The target was a bacterial cupin type-2 domain-containing protein, possibly a single domain of a longer chain. Its site combined strands bearing aromatic and aliphatic side chains with neighbouring proline-rich loops, and the binder was a nanobody.

Target sequence: MTHAEDTRDPARPGPTLYPRTPLRPTPDVMARWITHPAPEGWTEPVLMEWALTGEYWLDEHAHTEYAYVLEGCLHVEVDGVTVVAQAGDTVCVPAGSVGRYYAPEHARMLGVYGPNTDGRPVRLLGFGKLEEEGSR

Starting nanobody: DVQLQASGGGSVQAGGSLRLSCVASQNIYRFAFMGWYRQVPGSQRERVALILSGGIIYAGSVEGRFTISRDNAKNSIYLQMNNLKPEDSAVYYCRAFRFYSYWGQGTQVTVSS

This is the structural model for those sequences.
């Protein structure tokens, strides 16, 4: 980790380090933004680390999502078709899909999102513990 | 930036009613959800009632007694709390979410036996 010097000049930008930070509820699933979505929209990829533990997340977004599974087992359902991803796998959910992401035990993922040039919010359809899904 | 102002708390006897209000500084249709949480000293905040695109979610302990509603023209959500019990005593917080969570200031609800 020791670097003799970081001589990055703002006029000559170099690589950017995004240090690890703890996951926290977002809204109630554990997550952290690695890079941050702009409310007015974004074209560069936006990155998020997130986890599900006996939980689900159901939404529709204007952007494509890639979920790279860091650990555990992620289930992703779109249009009645479910794929099951293990650590090291990547799942793509195309823009406009209604995706149901769930992990009966646990999954932790790197999410890569976008573009979303208009900054459209997700249409959040549900989230929470799997045993509570459908109790409304 | 988003500001939420919660109000309507107070003291009532068991069986009474209160109506909480939360006014947002922005159009509320921009949020992925809004809702109410509550907290007693020494405990974590717990979900009470949420409005999502997919509908309304209530905690089991309040279902049938509390009703969440939304008025987009007033940028507000409400929580009608009927048949209040001492167990409902808590500080109530409104929450909004888009990419980040925004919390209002708490409003105290105290239900005496």
């Amino acid at each position: 980790m020791t670097h003799a010097e970081d001589t990055r000049d703002p006029a000559r930008p170099g690589p950017t380090l995004y240090p690890r930070t703890p996951l926290r509820p977002t809204p109630d699933v554990m997550a952290r933004w690695i890079t941050h979505p702009a409310p007015e929209g974004w074209t560069e990829p936006v990155l998020m680390e997130w986890a599900l533990t006996g939980e689900y997340w159901l939404d529709e977004h204007a952007h494509t999502e890639y979920a790279y599974v860091l650990e555990g087992c992620l289930h992703v359902e779109v249009d009645g078709v479910t794929v099951v991803a293990q650590a090291g796998d990547t799942v793509c959910v195309p823009a406009g899909s209604v995706g149901r992401y769930y992990a009966p035990e646990h999954a932790r993922m790197l999410g890569v999102y976008g573009p979303n040039t208009d900054g459209r919010p997700v249409r959040l359809l549900g989230f929470g513990k799997l045993e509570e899904e459908g109790s409304r | 930036d988003v500001q939420l102002q919660a109000s309507g708390g107070g003291s009532v006897q068991a069986g009474g009613s209160l109506r909480l209000s939360c006014v947002a500084s922005q159009n509320i249709y921009r949020f992925a959800f809004m809702g109410w949480y509550r907290q007693v000293p020494g405990s974590q905040r717990e979900r009470v009632a949420l409005i999502l695109s997919g509908g309304i979610i209530y905690a089991g302990s309040v279902e049938g007694r509390f009703t969440i509603s939304r008025d987009n023209a007033k940028n507000s959500i409400y929580l009608q709390m009927n048949n209040l019990k001492p167990e409902d005593s808590a500080v109530y917080y409104c929450r909004a979410f888009r990419f980040y969570s925004y919390w209002g200031q708490g409003t105290q609800v105290t239900v005496s036996s």

Residues are numbered sequentially along each chain, not by an antibody scheme. All structures and outcomes were computed, with no affinity measurements behind them.

In the starting model, the nanobody's CDR2 loop lay against the target's Arg123, Leu124 and Phe127, while CDR3 reached the target's Pro27, Asp28 and a patch around Trp33. Each trial mutated the baseline, the best nanobody so far, which was initially this design.

The first trial changed serine 53 to glutamine and glycine 55 to threonine in CDR2, and serine 101 to glutamine in CDR3. Predicted binding weakened sharply. Ser53 had packed against the target's Arg123 and shared a backbone hydrogen bond with its Leu124, whereas Gly55 had no steady partner and Ser101 only grazed the target's Pro27. The variant could not be placed reliably, and no single mutation could be blamed.

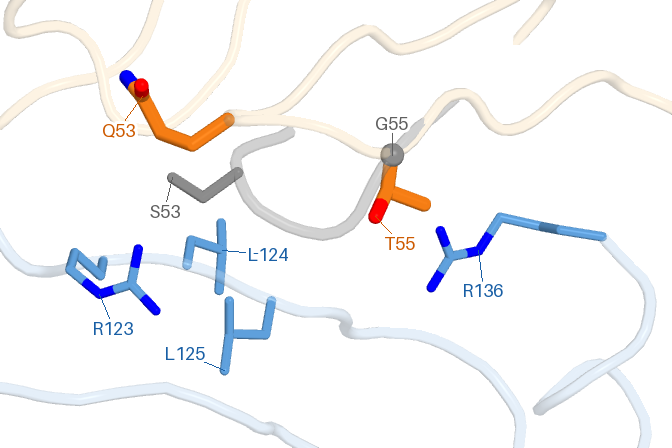
Serine 53 to glutamine and glycine 55 to threonine, overlaid on the baseline pose near Arg123 and Leu124, with old side chains gray, new ones orange and target residues blue. Each close-up shows one of several predicted models, with close polar atoms joined by dashes; the text follows the consensus of the predictions, so the two can differ.

Leucine 52 to lysine, in CDR2, was expected to weaken binding greatly. The leucine had rested on the target's Leu124 and Phe127, and no dependable pose emerged without it. A charged amine probably suited this nonpolar surface poorly.

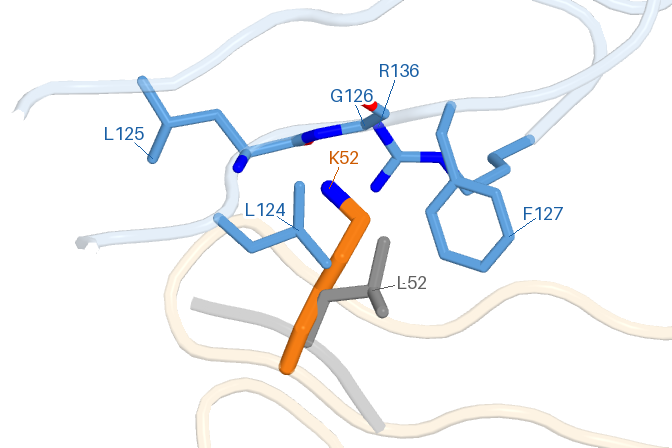
Leucine 52 to lysine, overlaid on the baseline pose near the target's Leu124 and Phe127.

After phenylalanine 97 to leucine and phenylalanine 99 to tyrosine, both in CDR3, the binder showed a large loss in predicted affinity. Phe97 had covered the target's Thr26 and Pro27. Phe99 had packed against the target's Trp33, Pro37 and Trp42, with a backbone hydrogen bond to Trp33. The new pose was too uncertain to explain the loss.

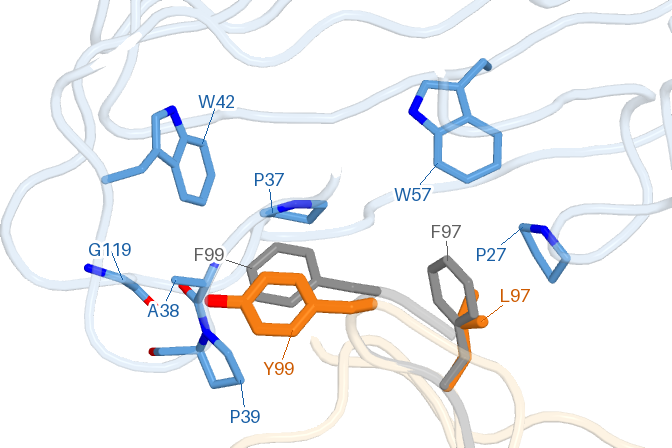
Phenylalanine 97 to leucine and phenylalanine 99 to tyrosine, overlaid on the baseline pose near the target's Pro27, Pro37 and Trp42.

Glycine 55 to phenylalanine, phenylalanine 99 to tyrosine and tyrosine 100 to arginine together cut modelled binding severely. Tyr100 had packed on the target's Trp33 and hydrogen-bonded to its His36. Losing that ring may have mattered, but three mutations and an unresolved pose left the cause open.

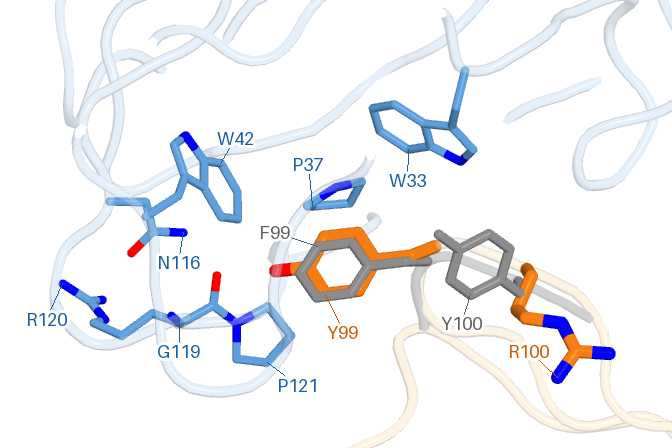
Phenylalanine 99 to tyrosine and tyrosine 100 to arginine, overlaid on the baseline pose near the target's Trp33, Pro37 and Trp42.

Isoleucine 57 to arginine in CDR2, paired with phenylalanine 99 to tyrosine, was expected to improve binding. Ile57 had packed against the target's Arg136, whereas Arg57, a long hydrogen-bond donor, bonded to the target's Tyr56. Tyr99 kept the contacts of phenylalanine. The new bond was a plausible source of the gain, though unproven, and both mutations entered the baseline.

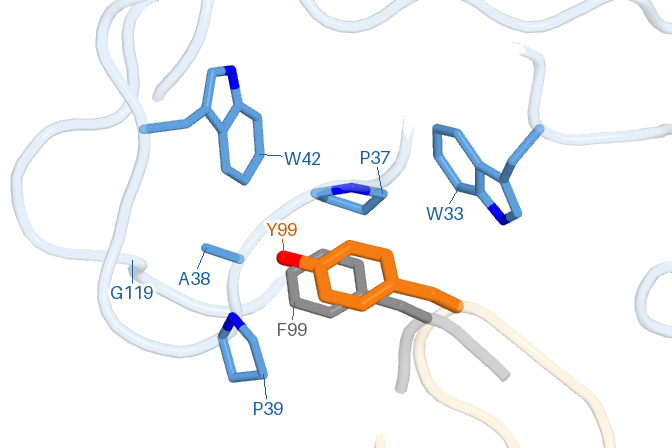
Phenylalanine 99 to tyrosine beside the target's Trp33, Pro37 and Trp42.

After glycine 54 to asparagine in CDR2 and tyrosine 99 to arginine, predicted affinity fell far below the baseline. Gly54 had shared a backbone hydrogen bond with the target's Leu124, and Tyr99 had occupied its tryptophan patch. No credible pose remained. Either a side chain at 54 or a charge at 99 could have been disruptive.

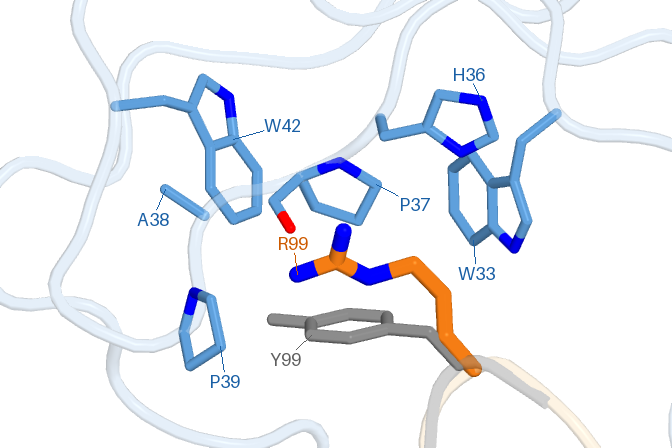
Tyrosine 99 to arginine, overlaid on the baseline pose near the target's Trp33, Pro37 and Trp42.

The next trial combined leucine 52 to isoleucine, serine 53 to arginine and tyrosine 99 to valine. Computed binding became far weaker, with no settled pose. In this baseline Leu52 had touched the target's Leu125 and Ser53 its Arg123. Arginine risked repulsion there, while valine offered the target's tryptophans much less surface, but these effects could not be separated.

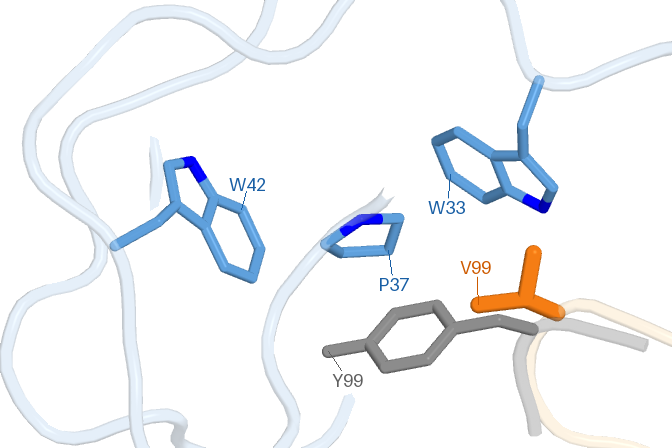
Tyrosine 99 to valine, overlaid on the baseline pose near the target's Trp33, Pro37 and Trp42.

Leucine 52 to glycine was expected to weaken binding drastically. It removed the side chain that had packed on the target's Leu125, and the binder could no longer be placed with confidence. Together with the lysine result, this suggested a need for nonpolar bulk here.

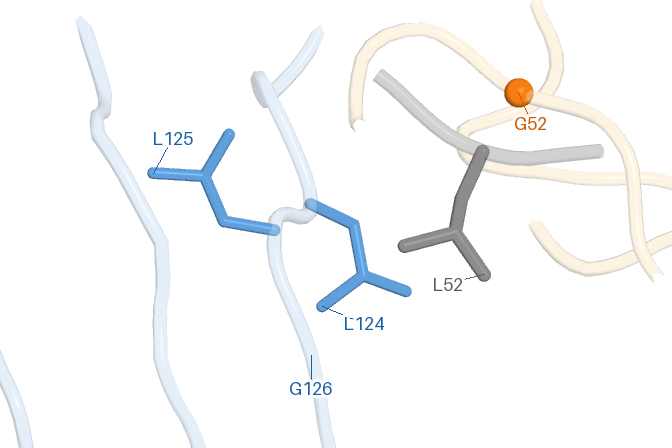
Leucine 52 to glycine, overlaid on the baseline pose near the target's Leu124, Leu125 and Gly126.

After serine 53 to alanine, the binder showed a gain in predicted affinity. Alanine preserved the packing on the target's Arg123 and the backbone bond to its Leu124, and the binder's Leu52 regained contact with that leucine. The hydroxyl was apparently dispensable, and a methyl group may have let the loop seat better. Ala53 was carried forward.

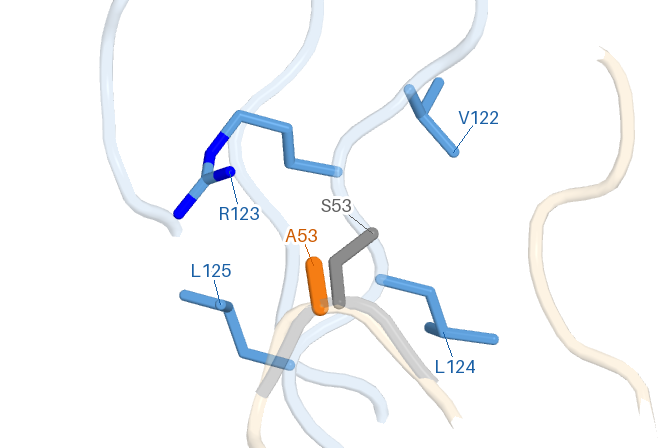
Serine 53 to alanine beside the target's Arg123 and Leu124.

Changing arginine 30 to tyrosine, in CDR1, left modelled binding about as it was. Arg30 had brushed the target's Pro39 and Pro121, and the tyrosine packed on Pro39. Aromatic rings often pair well with proline, but this contact brought no clear benefit, and the baseline stood.

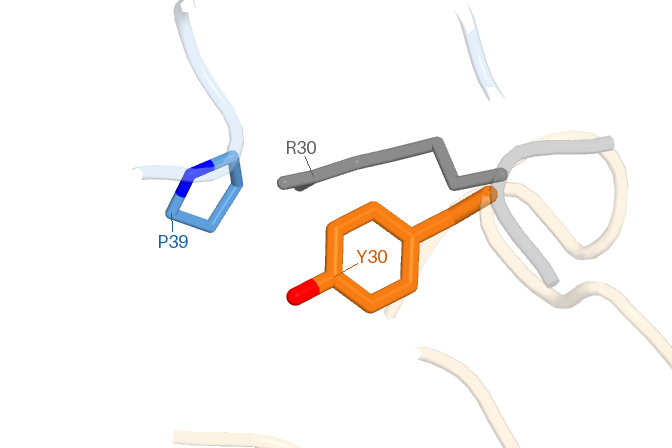
Arginine 30 to tyrosine beside the target's Pro39.

Arginine 95 to tryptophan in CDR3, with tyrosine 99 to phenylalanine, was expected to weaken binding greatly. Arg95 had formed a salt bridge with the target's Asp28 and a hydrogen bond to the backbone of its Pro27. Tryptophan kept only the packing on that proline, while Phe99 matched tyrosine's contacts. The binder's Tyr100 gained packing on the target's His36, but its Ala32 lost the target's Leu124. Tryptophan's bulk may have shifted the fit, although it was not tested alone.

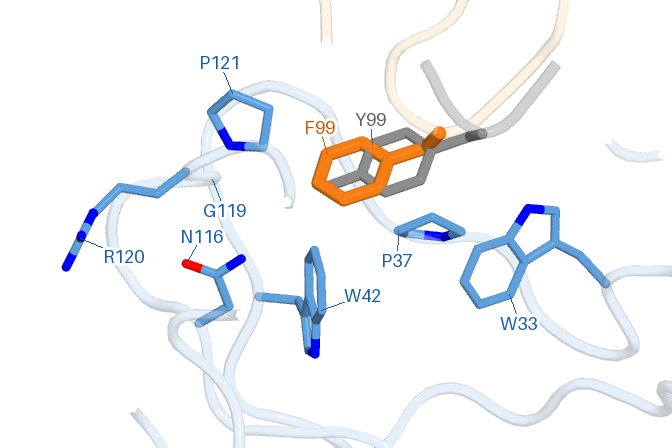
Tyrosine 99 to phenylalanine beside the target's Trp33, Pro37 and Trp42.

After arginine 30 to tyrosine, arginine 95 to tyrosine and phenylalanine 97 to leucine, predicted affinity rose, and all three were retained. Tyr95 packed on the target's Pro27 without arginine's polar bonds, so that salt bridge was evidently not essential. Tyr30 only skimmed the target's Gly119 and Pro121, and Leu97 loosened contact with the target's Thr26, Pro27 and Trp57.

Elsewhere, the binder's Tyr29 and Tyr100 gained packing on the target's Pro121 and His36, respectively, while its Arg98 lost a bond to the target's Gly119 backbone. These mixed changes did not identify the source of the gain. Leu97 and Tyr99, unfavorable together earlier, were tolerated in this setting.

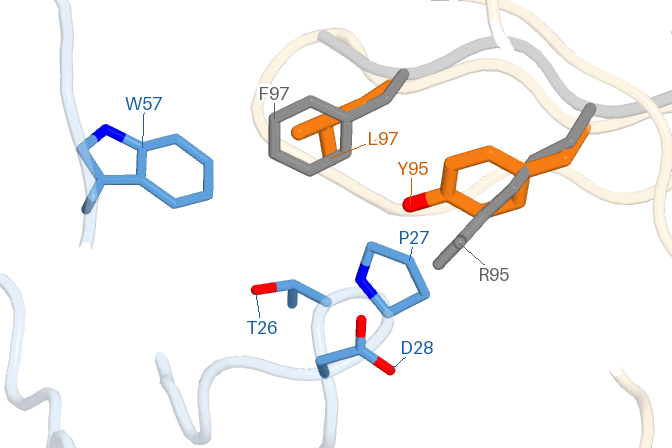
Arginine 95 to tyrosine and phenylalanine 97 to leucine beside the target's Thr26, Pro27, Asp28 and Trp57.

Leucine 50 to glutamate, in CDR2, made little difference to computed binding and was not kept. Packing on the target's Phe127 dwindled to a light touch. The binder's framework Arg47 lost its salt bridge to the target's Asp28, while its Tyr30 gained packing on the target's Pro121. Position 50 seemed more tolerant of charge than position 52.

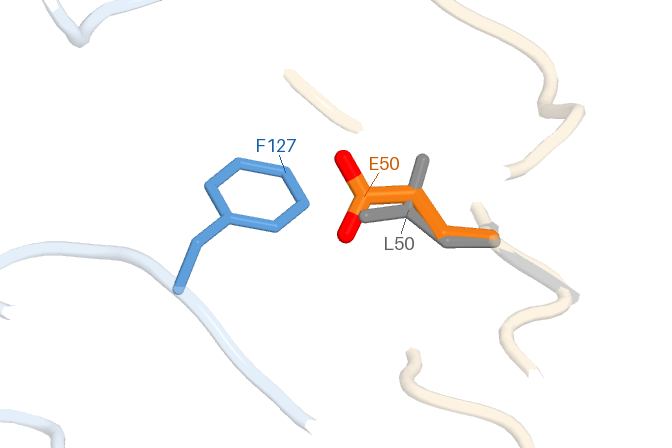
Leucine 50 to glutamate beside the target's Phe127.

Arginine 57 to methionine with tyrosine 95 to methionine was expected to weaken binding. In this baseline Arg57 had hydrogen-bonded to the backbone of the target's Phe127, whereas methionine merely grazed the target's Tyr56, Phe127 and Arg136. Met95 still packed on the target's Pro27. The lost bond, the lost ring or both may have been responsible.

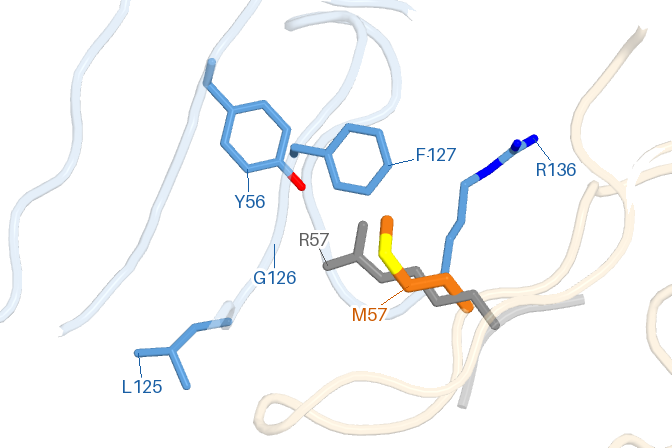
Arginine 57 to methionine near the target's Tyr56, Phe127 and Arg136.

After tyrosine 95 to histidine and arginine 98 to phenylalanine, both in CDR3, the binder showed a steep loss in predicted affinity. The two positions still packed on the target's Pro27 and Pro39, respectively, and the binder's Leu97 gained packing on the target's Thr26. The contacts did not account for the decline.

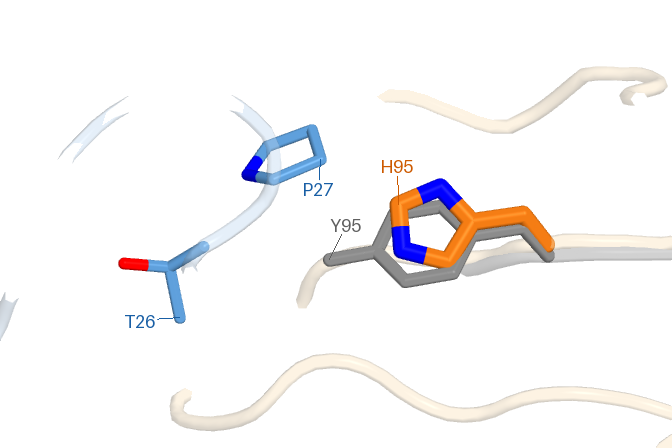
Tyrosine 95 to histidine beside the target's Thr26 and Pro27.

Tyrosine 29 to phenylalanine in CDR1, with glycine 54 to proline, sharply reduced modelled binding. Phe29 stayed on the target's Pro121, and the binder's Leu97 gained packing on the target's Thr26 and Trp57. Pro54 touched the target's Leu125 but lost the backbone bond to its Leu124. Proline lacks an amide hydrogen and restricts backbone shape, making it the likelier cause.

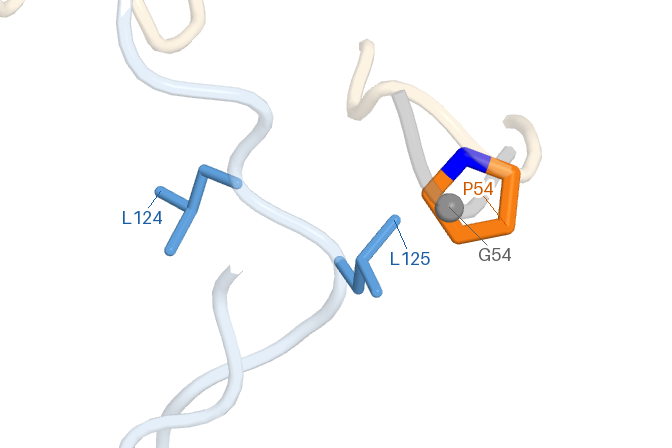
Glycine 54 to proline beside the target's Leu124 and Leu125.

Phenylalanine 33 to isoleucine, in CDR1, was expected to improve binding. Isoleucine kept the packing on the target's Pro27, Leu124 and Phe127, and the binder's Tyr30 gained packing on the target's Pro121. The smaller hydrophobic side chain may have allowed a closer fit, and it was adopted.

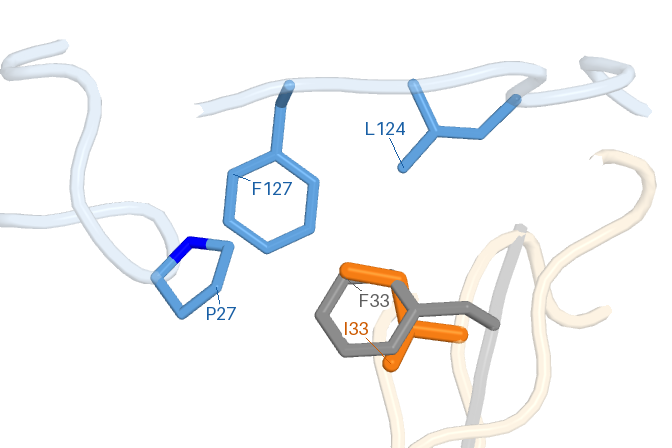
Phenylalanine 33 to isoleucine beside the target's Pro27, Leu124 and Phe127.

That variant was the best overall, with a confidently modelled interface and far stronger predicted binding than the start. It had acquired Tyr30, Ile33, Ala53, Arg57, Tyr95, Leu97 and Tyr99.

Final nanobody: DVQLQASGGGSVQAGGSLRLSCVASQNIYYFAIMGWYRQVPGSQRERVALILAGGIRYAGSVEGRFTISRDNAKNSIYLQMNNLKPEDSAVYYCYALRYYSYWGQGTQVTVSS

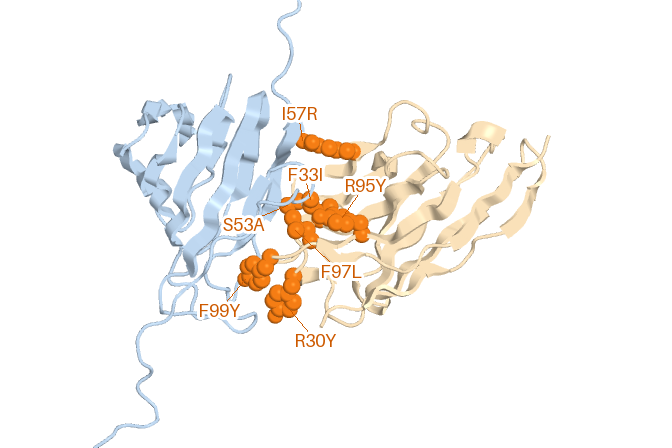
The final complex, with the target pale blue, the binder pale orange and side chains differing from the start as orange spheres.

For this target, the predictions favored nonpolar packing around its Leu124 and Phe127, supplied by the binder's Ile33 and Leu52, with a small Ala53 and Gly54 making backbone bonds to that strand. They also favored designs with binder rings at 99 and 100 against the target's Trp33 patch, Tyr95 on its Pro27, and Tyr29 and Tyr30 on its Pro121. The binder's Arg47, Arg57 and Arg98 provided polar links to the target's Asp28, Tyr56 and Pro39 backbone, respectively.

The clearest substitutions to avoid were lysine and glycine at binder position 52. Larger residues at 53 or 54, nonaromatic ones at 99 or 100, and tryptophan, histidine or methionine at 95 also accompanied predicted losses, though only in combination with other mutations.